The target was a DUF465 domain-containing protein from Dyella.

Target sequence: MHVIAELEQRLRDSRRLMALEEEHLRRVRDAGLDSTDAEWLLELRRRYIERLESRHDHIVARRMTAHANANVPLSTVSNEEVPQPQGISSHTV

Starting nanobody, numbered sequentially along the chain: QVQLVESGGGLVQPGGSLRLSCAASGFTFSSHAMTWVRQAPGKGPEWIATISPGGATAYDDSTKGRFTISRDNAKNTLYLQMTSLKPEDTALYYCAKVDSSNIDAAFDGSMYRGPGTQVTVSS

Modelled complex:
Amino acid sequence: MHVIAELEQRLRDSRRLMALEEEHLRRVRDAGLDSTDAEWLLELRRRYIERLESRHDHIVARRMTAHANANVPLSTVSNEEVPQPQGISSHTV
Amino acid sequence: QVQLVESGGGLVQPGGSLRLSCAASGFTFSSHAMTWVRQAPGKGPEWIATISPGGATAYDDSTKGRFTISRDNAKNTLYLQMTSLKPEDTALYYCAKVDSSNIDAAFDGSMYRGPGTQVTVSS
């Protein structure tokens, strides 16, 4: 059951990279240089983070539903109770 | 008509290296961002890296430091240098053209992709 922890680590890392990419864009603009590539990278990063957030929220919601059902006397906790996701890159928002 | 043909895959031992190539034709390669995506059997597509027309790069963190995306606009060719390969890197690797009107397709290669090249990491 490591999918949630993996997504949370990816989110932390991607948010750190976004902060660096924002700082880079500011430096490029302050230097009067062409900022097109830096802007493009930042937009791609934002969309990636949105996809990770949507995936994370979806899996967490499914885990909470499965956990609530497991409090019924049926043993539904087999250590793999998270429903199959539509994929990490699936759009869920 | 966009055509992308990947090559350079194969069987390699853990810790090994491979360099993948993606030969592009049918569009102005130098004007488009390009992406690498992989797909293991029974899994959804997994984004690896994207490179802008000007050579700026973004990577998924799971392969950053081991995989390097690059391009040669004069040869209309995209590359993926892979090092320190692990069994979990076993997948079909494919490249795709990214349209600015649909940046989200970079993450799953859902438009204008090649047939892929198989990478198998096994002892």
């Amino acid at each position: 059951m490591h999918v949630i922890a993996e997504l949370e680590q990816r989110l932390r890392d991607s948010r750190r990279l976004m902060a660096l990419e924002e700082e880079h864009l500011r430096r490029v603009r302050d230097a009067g240089l062409d900022s097109t590539d830096a802007e493009w990278l930042l937009e791609l990063r934002r969309r990636y983070i949105e996809r990770l957030e949507s995936r994370h929220d979806h899996i967490v919601a499914r885990r909470m539903t499965a956990h609530a059902n497991a409090n019924v006397p049926l043993s539904t906790v087999s250590n793999e109770e998270v429903p199959q996701p539509q994929g990490i890159s699936s759009h869920t928002v | 008509q966009v055509q992308l043909v990947e090559s350079g895959g194969g069987l390699v031992q853990p810790g090994g290296s491979l360099r993948l190539s993606c030969a592009a034709s049918g569009f102005t390669f130098s004007s488009h961002a390009m992406t690498w995506v992989r797909q293991a059997p029974g899994k959804g597509p997994e984004w690896i890296a994207t490179i802008s027309p000007g050579g700026a790069t973004a990577y998924d963190d799971s392969t950053k430091g081991r995989f390097t995306i690059s391009r040669d606009n004069a040869k209309n060719t995209l590359y993926l240098q892979m090092t320190s390969l692990k069994p979990e890197d076993t997948a079909l690797y494919y490249c795709a053209k990214v349209d600015s009107s649909n940046i989200d397709a970079a993450f799953d290669g859902s438009m204008y992709r090649g047939p892929g090249t198989q990478v198998t990491v096994s002892s």

All structures were predicted, and every binding outcome was computed from their interfaces rather than measured.

The Asp104Glu variant probably bound less strongly than the starting design, according to the prediction. In CDR3, Asp104 had formed a salt bridge with target Arg47. Glutamate kept the charge on a longer side chain, but no reliable pose emerged to explain the loss. The starting design remained the baseline.

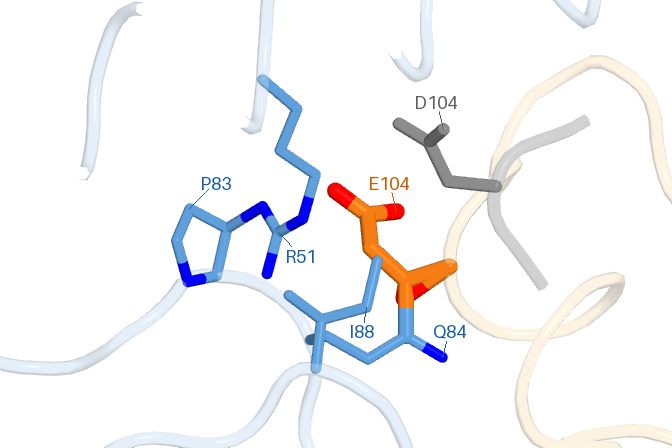
Asp104Glu (old side chain gray, new orange), with the old binder overlaid on the new pose and target Arg51, Pro83, Gln84 and Ile88 in blue. These views use one predicted model apiece and draw its polar contacts as dashes; the description keeps to bonds found in a majority of the models.

In the model, Gly55Met/Phe107Met seemed to bind less strongly than the baseline. Gly55 in CDR2 had only grazed target Asp37, whereas Phe107 in CDR3 had lain against target Leu44, Arg47, Tyr48 and Arg51. Losing that ring may have mattered, although the new pose was uncertain and neither substitution was tested alone.

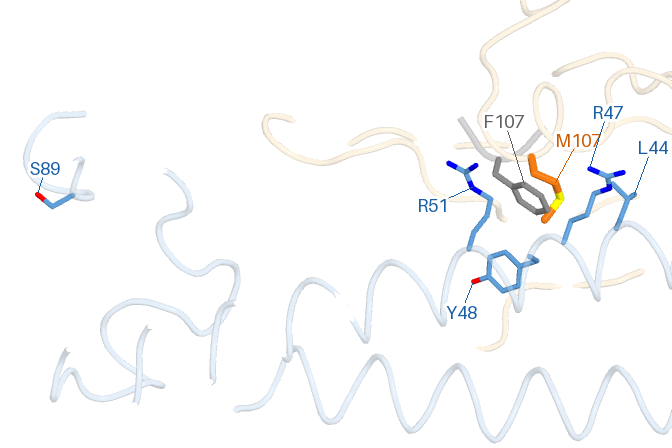
Phe107Met with target Leu44, Arg47, Tyr48 and Arg51.

When introduced into this binder, Thr50Ile/Tyr59Gln impaired predicted binding. In CDR2, Thr50 had rested on target Trp40 and Leu44, while Tyr59 had brushed target Arg45. One position lost a hydroxyl and the other its aromatic ring, but without a dependable pose the cause stayed open.

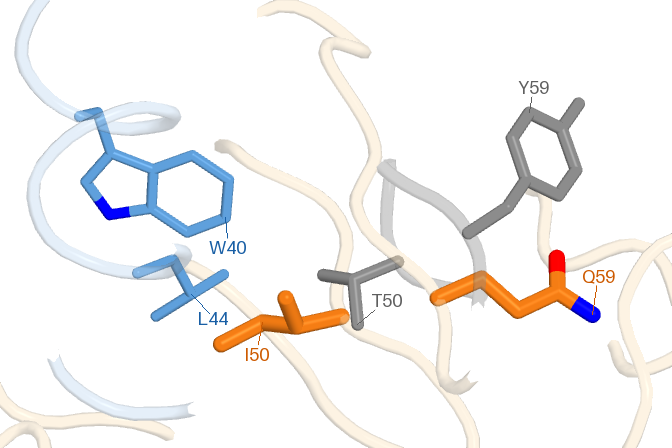
Thr50Ile/Tyr59Gln with target Trp40 and Leu44.

The Ile103Pro/Asp104Trp variant was predicted to bind less strongly. These CDR3 positions had supplied a hydrophobic contact with target Leu44 and the salt bridge to target Arg47. Proline's backbone constraint or the missing charge could have been responsible, but the candidate could not be placed reliably.

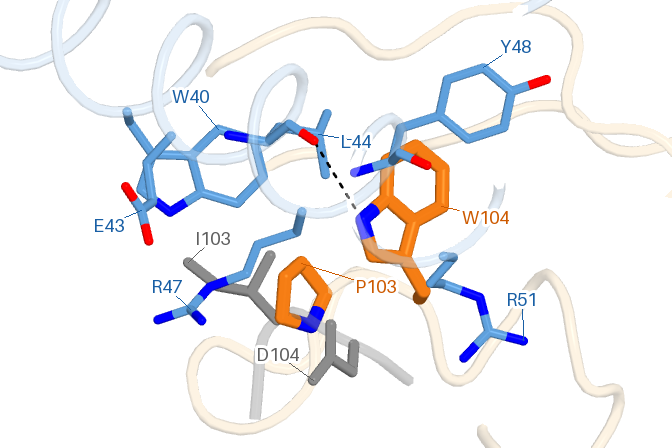
Ile103Pro/Asp104Trp with target Trp40, Glu43, Leu44 and Arg47.

It seemed from the prediction that Ala56Tyr/Phe107Asp bound less strongly than the baseline. Ala56 in CDR2 had sat against target Asp37 and Leu41. Tyrosine added bulk there, and aspartate replaced the binder's broadly contacting Phe107 ring with a small charged group. Either could have disturbed packing, and the resulting pose was uncertain.

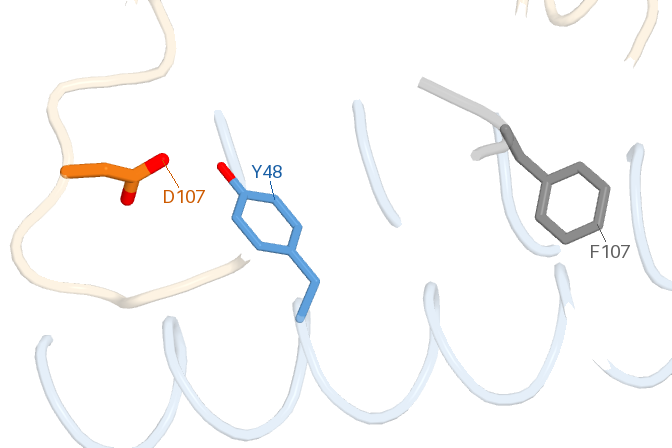
Phe107Asp with target Tyr48, the old binder overlaid on the new pose.

Introducing Ser52Asp/Gly54Ile greatly impaired predicted binding. In CDR2, Ser52 had hydrogen-bonded to target Asp37 and contacted target Trp40, while Gly54 had grazed the same aspartate. Repulsion between acids or crowding by isoleucine was plausible, though no trustworthy pose supported either.

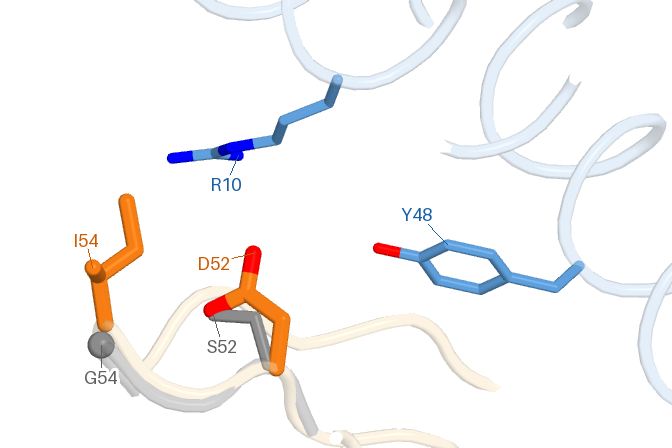
Ser52Asp/Gly54Ile with target Arg10 and Tyr48, the old binder overlaid on the new pose.

The Gly54Arg/Ser100Arg variant was predicted to bind more strongly. Where glycine had hardly reached the target, Arg54 formed salt bridges with target Asp34 and Asp37. Position 100 in CDR3 made no consistent contact before or after. Binder Ala56, Asp60 and Asp61 gained packing, while Ala33 lost its packing against target Trp40 and Ser52 lost its hydrogen bond. Matching the acidic patch was a likely explanation, although Arg54 was not tested alone. Both substitutions entered the baseline.

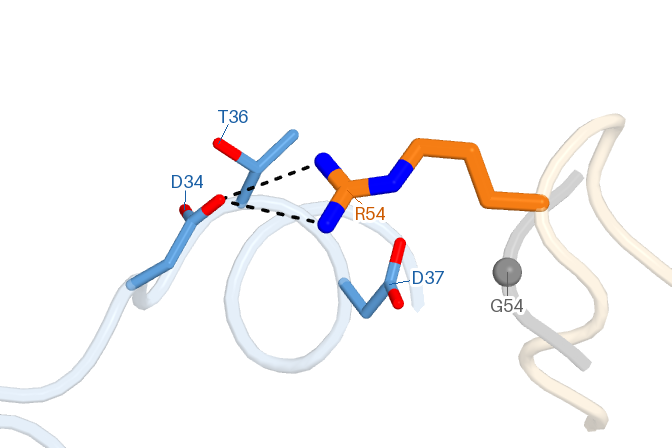
Gly54Arg with target Asp34, Thr36 and Asp37.

As modelled, Ile51Met/Phe107Tyr seemed to bind far less strongly than this baseline. Ile51 in CDR2 had scarcely touched target Trp40, while tyrosine added a hydroxyl to the ring that had rested on the target helix from Leu44 to Arg51. The new pose was too uncertain to explain so large a loss.

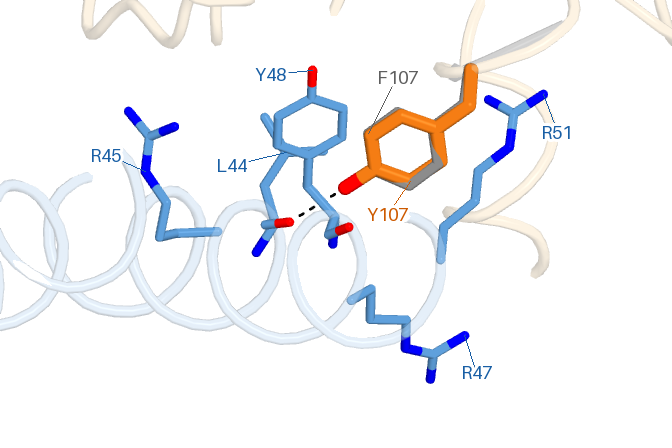
Phe107Tyr with target Leu44, Arg47, Tyr48 and Arg51, the old binder overlaid on the new pose.

When introduced alone, Asp108Ser impaired predicted binding. Asp108 in CDR3 had packed against target Arg51 and formed a salt bridge with it, whereas neutral serine only brushed it. Binder Asp61 also lost contact with target Leu17. The result suggested that Arg51 was best met by an acid.

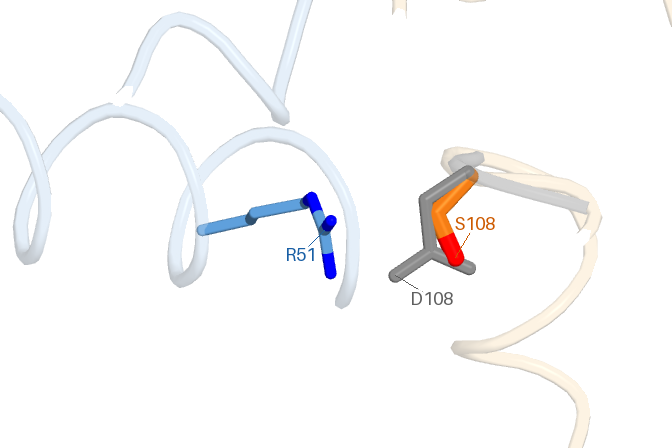
Asp108Ser with target Arg51, the old binder overlaid on the new pose.

The Ser52Leu variant was expected to bind about as strongly as the baseline. Serine had contacted target Trp40, and leucine reached target Asp37 and Leu41 as well. The pose shifted, bringing binder Ala33 and Pro53 onto that tryptophan but costing salt bridges from binder Arg54 to target Asp37 and from binder Glu46 to target Arg10. Gains and losses may have cancelled, and serine stayed.

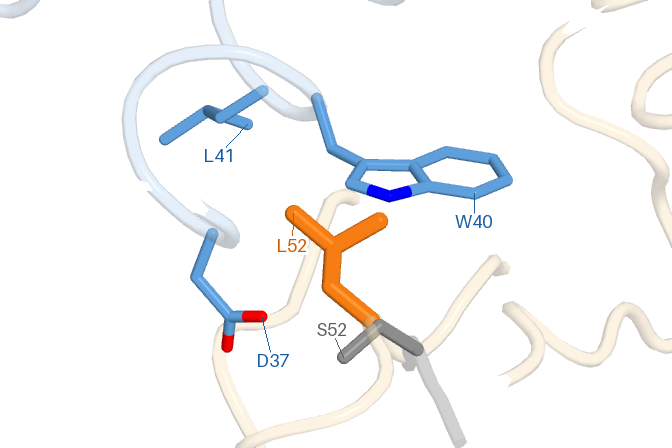
Ser52Leu with target Asp37, Trp40 and Leu41.

It seemed from the model that Ala33Pro bound more strongly than the baseline. In CDR1, alanine had only skimmed target Trp40, whereas proline packed against it, plausibly because its nonpolar ring suited the indole. The pose shifted, and binder Ser52 left that tryptophan and regained its hydrogen bond to target Asp37, with which binder Arg54 gained a backbone hydrogen bond. Pro33 was carried forward.

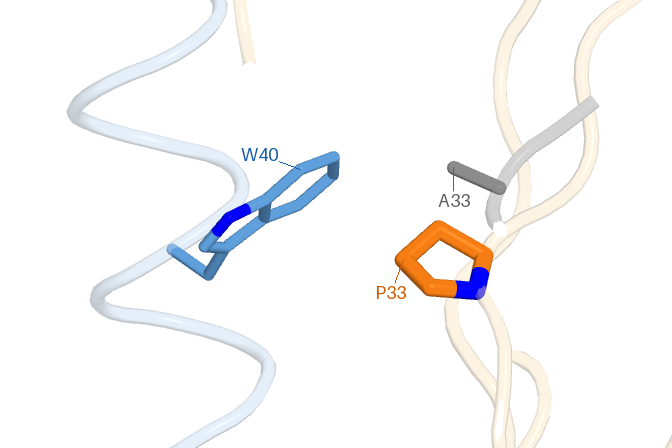
Ala33Pro with target Trp40.

When introduced together, Ala56Gly/Asp104Glu improved predicted binding. Position 56 stayed marginal, with glycine just reaching target Leu41. Asp104 had paired with target Arg47 alone, but the longer glutamate bridged both Arg47 and Arg51. Since Asp104Glu alone had fared worse in the starting design, any benefit from its reach apparently depended on Gly56 or the intervening substitutions. Both joined the baseline.

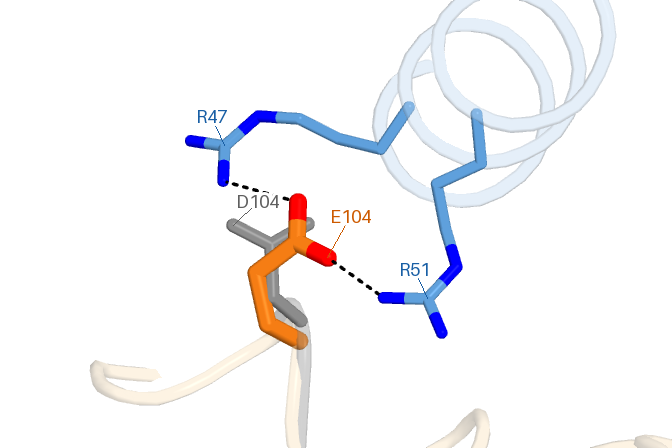
Asp104Glu with target Arg47 and Arg51.

The Ser52Arg/Tyr59Asp variant was predicted to bind far less strongly. Arg52 replaced serine's hydrogen bond to target Asp37 with a salt bridge, but binder Arg54 lost its salt bridge to target Asp34 and its backbone hydrogen bond to Asp37. Position 59 kept its backbone hydrogen bond with target Arg45. The nearby binder arginines may have competed, yet salt bridges also appeared elsewhere, so the contacts did not fully explain the drop.

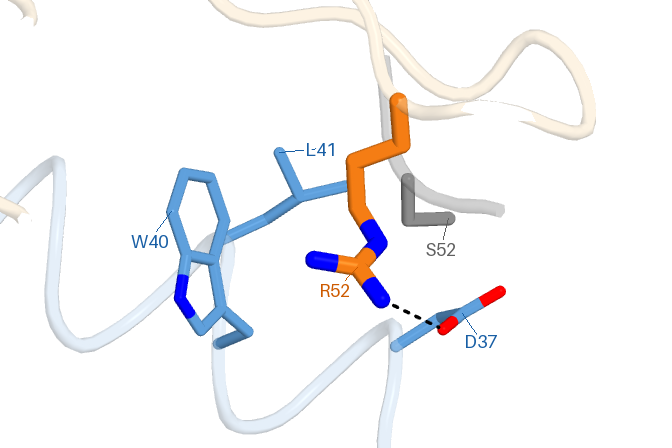
Ser52Arg with target Asp37, Trp40 and Leu41.

In the prediction, Ala58Trp seemed to bind far less strongly than the baseline. Ala58 in CDR2 had lightly touched target Glu21, Leu41, Leu44 and Arg45. Tryptophan packed against both leucines, but the pose moved, and binder Tyr59 and Asp60 lost their hydrogen bonds to target Arg45 and Tyr48, respectively. The ring was probably too large for this site.

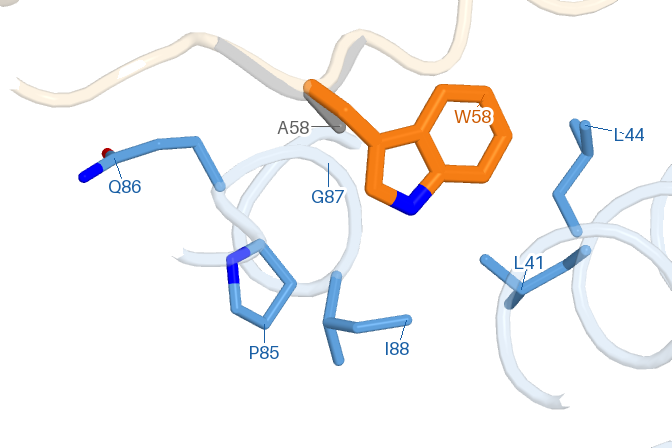
Ala58Trp with target Leu41, Leu44 and Pro85 through Ile88, the old binder overlaid on the new pose.

Introducing Ser52His/Arg100Leu had little effect on predicted binding. Histidine gave up serine's hydrogen bond to target Asp37 and added packing against target Trp40. Binder Arg100 had by now engaged both residues, and leucine lost its salt bridge to Asp37 but kept the packing and backbone hydrogen bond with Trp40. The added packing may have offset the polar losses, and the baseline was retained.

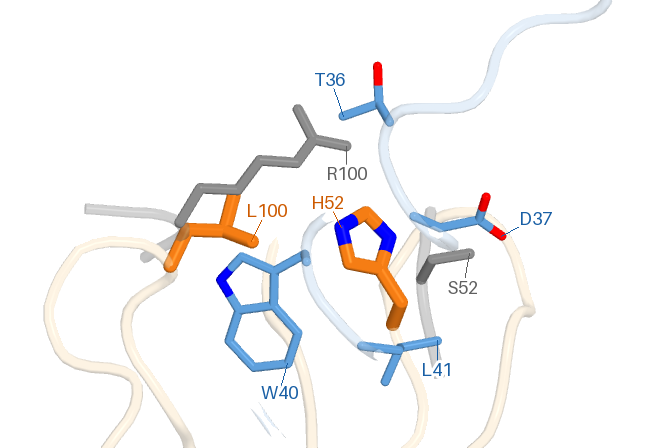
Ser52His/Arg100Leu with target Thr36, Asp37, Trp40 and Leu41.

The Ile103Met variant probably bound about as strongly, by the prediction. Both side chains contacted target Trp40, Glu43, Leu44 and Arg47, suggesting that this site accepted either hydrophobic shape. Isoleucine stayed.

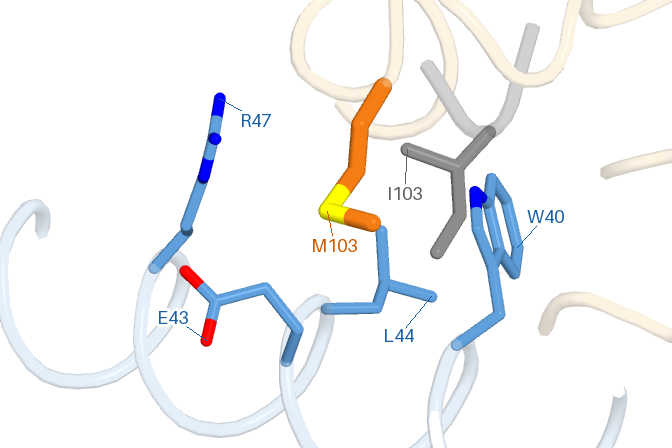
Ile103Met with target Trp40, Glu43, Leu44 and Arg47.

As computed, Arg54Ala/Gly55Tyr seemed to bind less strongly than the baseline. Alanine kept the backbone hydrogen bond to target Asp37 but lost arginine's packing and salt bridge with target Asp34. Gly55 had grazed target Asp37, and tyrosine found no stable partner. The loss was consistent with a useful positive charge at position 54, though replacing glycine could also have contributed.

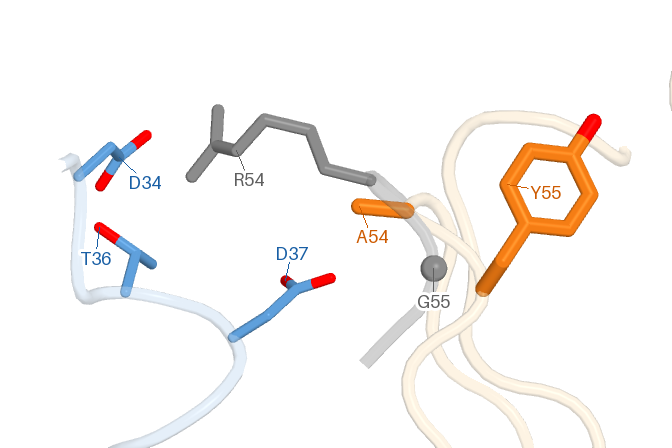
Arg54Ala/Gly55Tyr with target Asp34, Thr36 and Asp37.

The best candidate overall carried Ala33Pro/Gly54Arg/Ala56Gly/Ser100Arg/Asp104Glu. It had a confidently modelled interface and was predicted to bind far more strongly than the starting design.

Final sequence: QVQLVESGGGLVQPGGSLRLSCAASGFTFSSHPMTWVRQAPGKGPEWIATISPRGGTAYDDSTKGRFTISRDNAKNTLYLQMTSLKPEDTALYYCAKVDRSNIEAAFDGSMYRGPGTQVTVSS

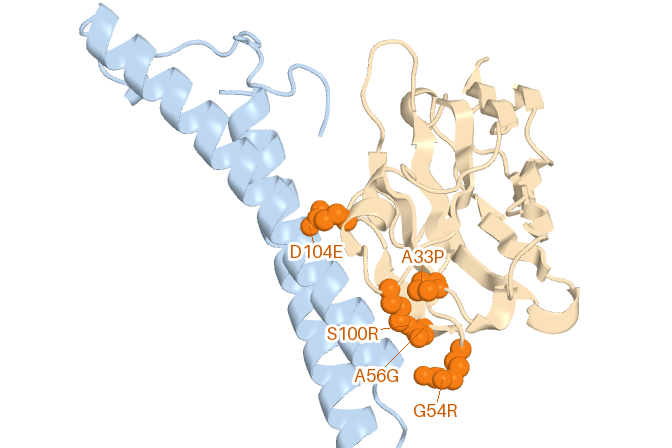
The final complex, with the target pale blue, the binder pale orange and side chains that differ from the start as orange spheres.

The predictions favored a binder that covered the target's hydrophobic helical face of Trp40, Leu44 and Tyr48 and matched the charges at either end. On the binder, Pro33, Trp47, Thr50, Val98, Phe107 and isoleucine or methionine at 103 provided the cover. Binder Arg54 met the acidic end at target Asp34 and Asp37, while acids at binder 104 and, at least in an earlier baseline, 108 suited the basic end at target Arg47 and Arg51. Binder Tyr59 and Asp60 added hydrogen bonds, and framework Asp60 and Asp61 paired with target Arg10. Binder position 52 tolerated serine, leucine or histidine, and the charge at 100 appeared dispensable alongside His52.

The predictions disfavored a bulky residue at binder position 58 and removal of the acid at 108. Replacing binder Phe107, Tyr59 or Arg54, or placing aspartate or arginine at 52, also accompanied weaker predicted binding, although that evidence came only from paired substitutions.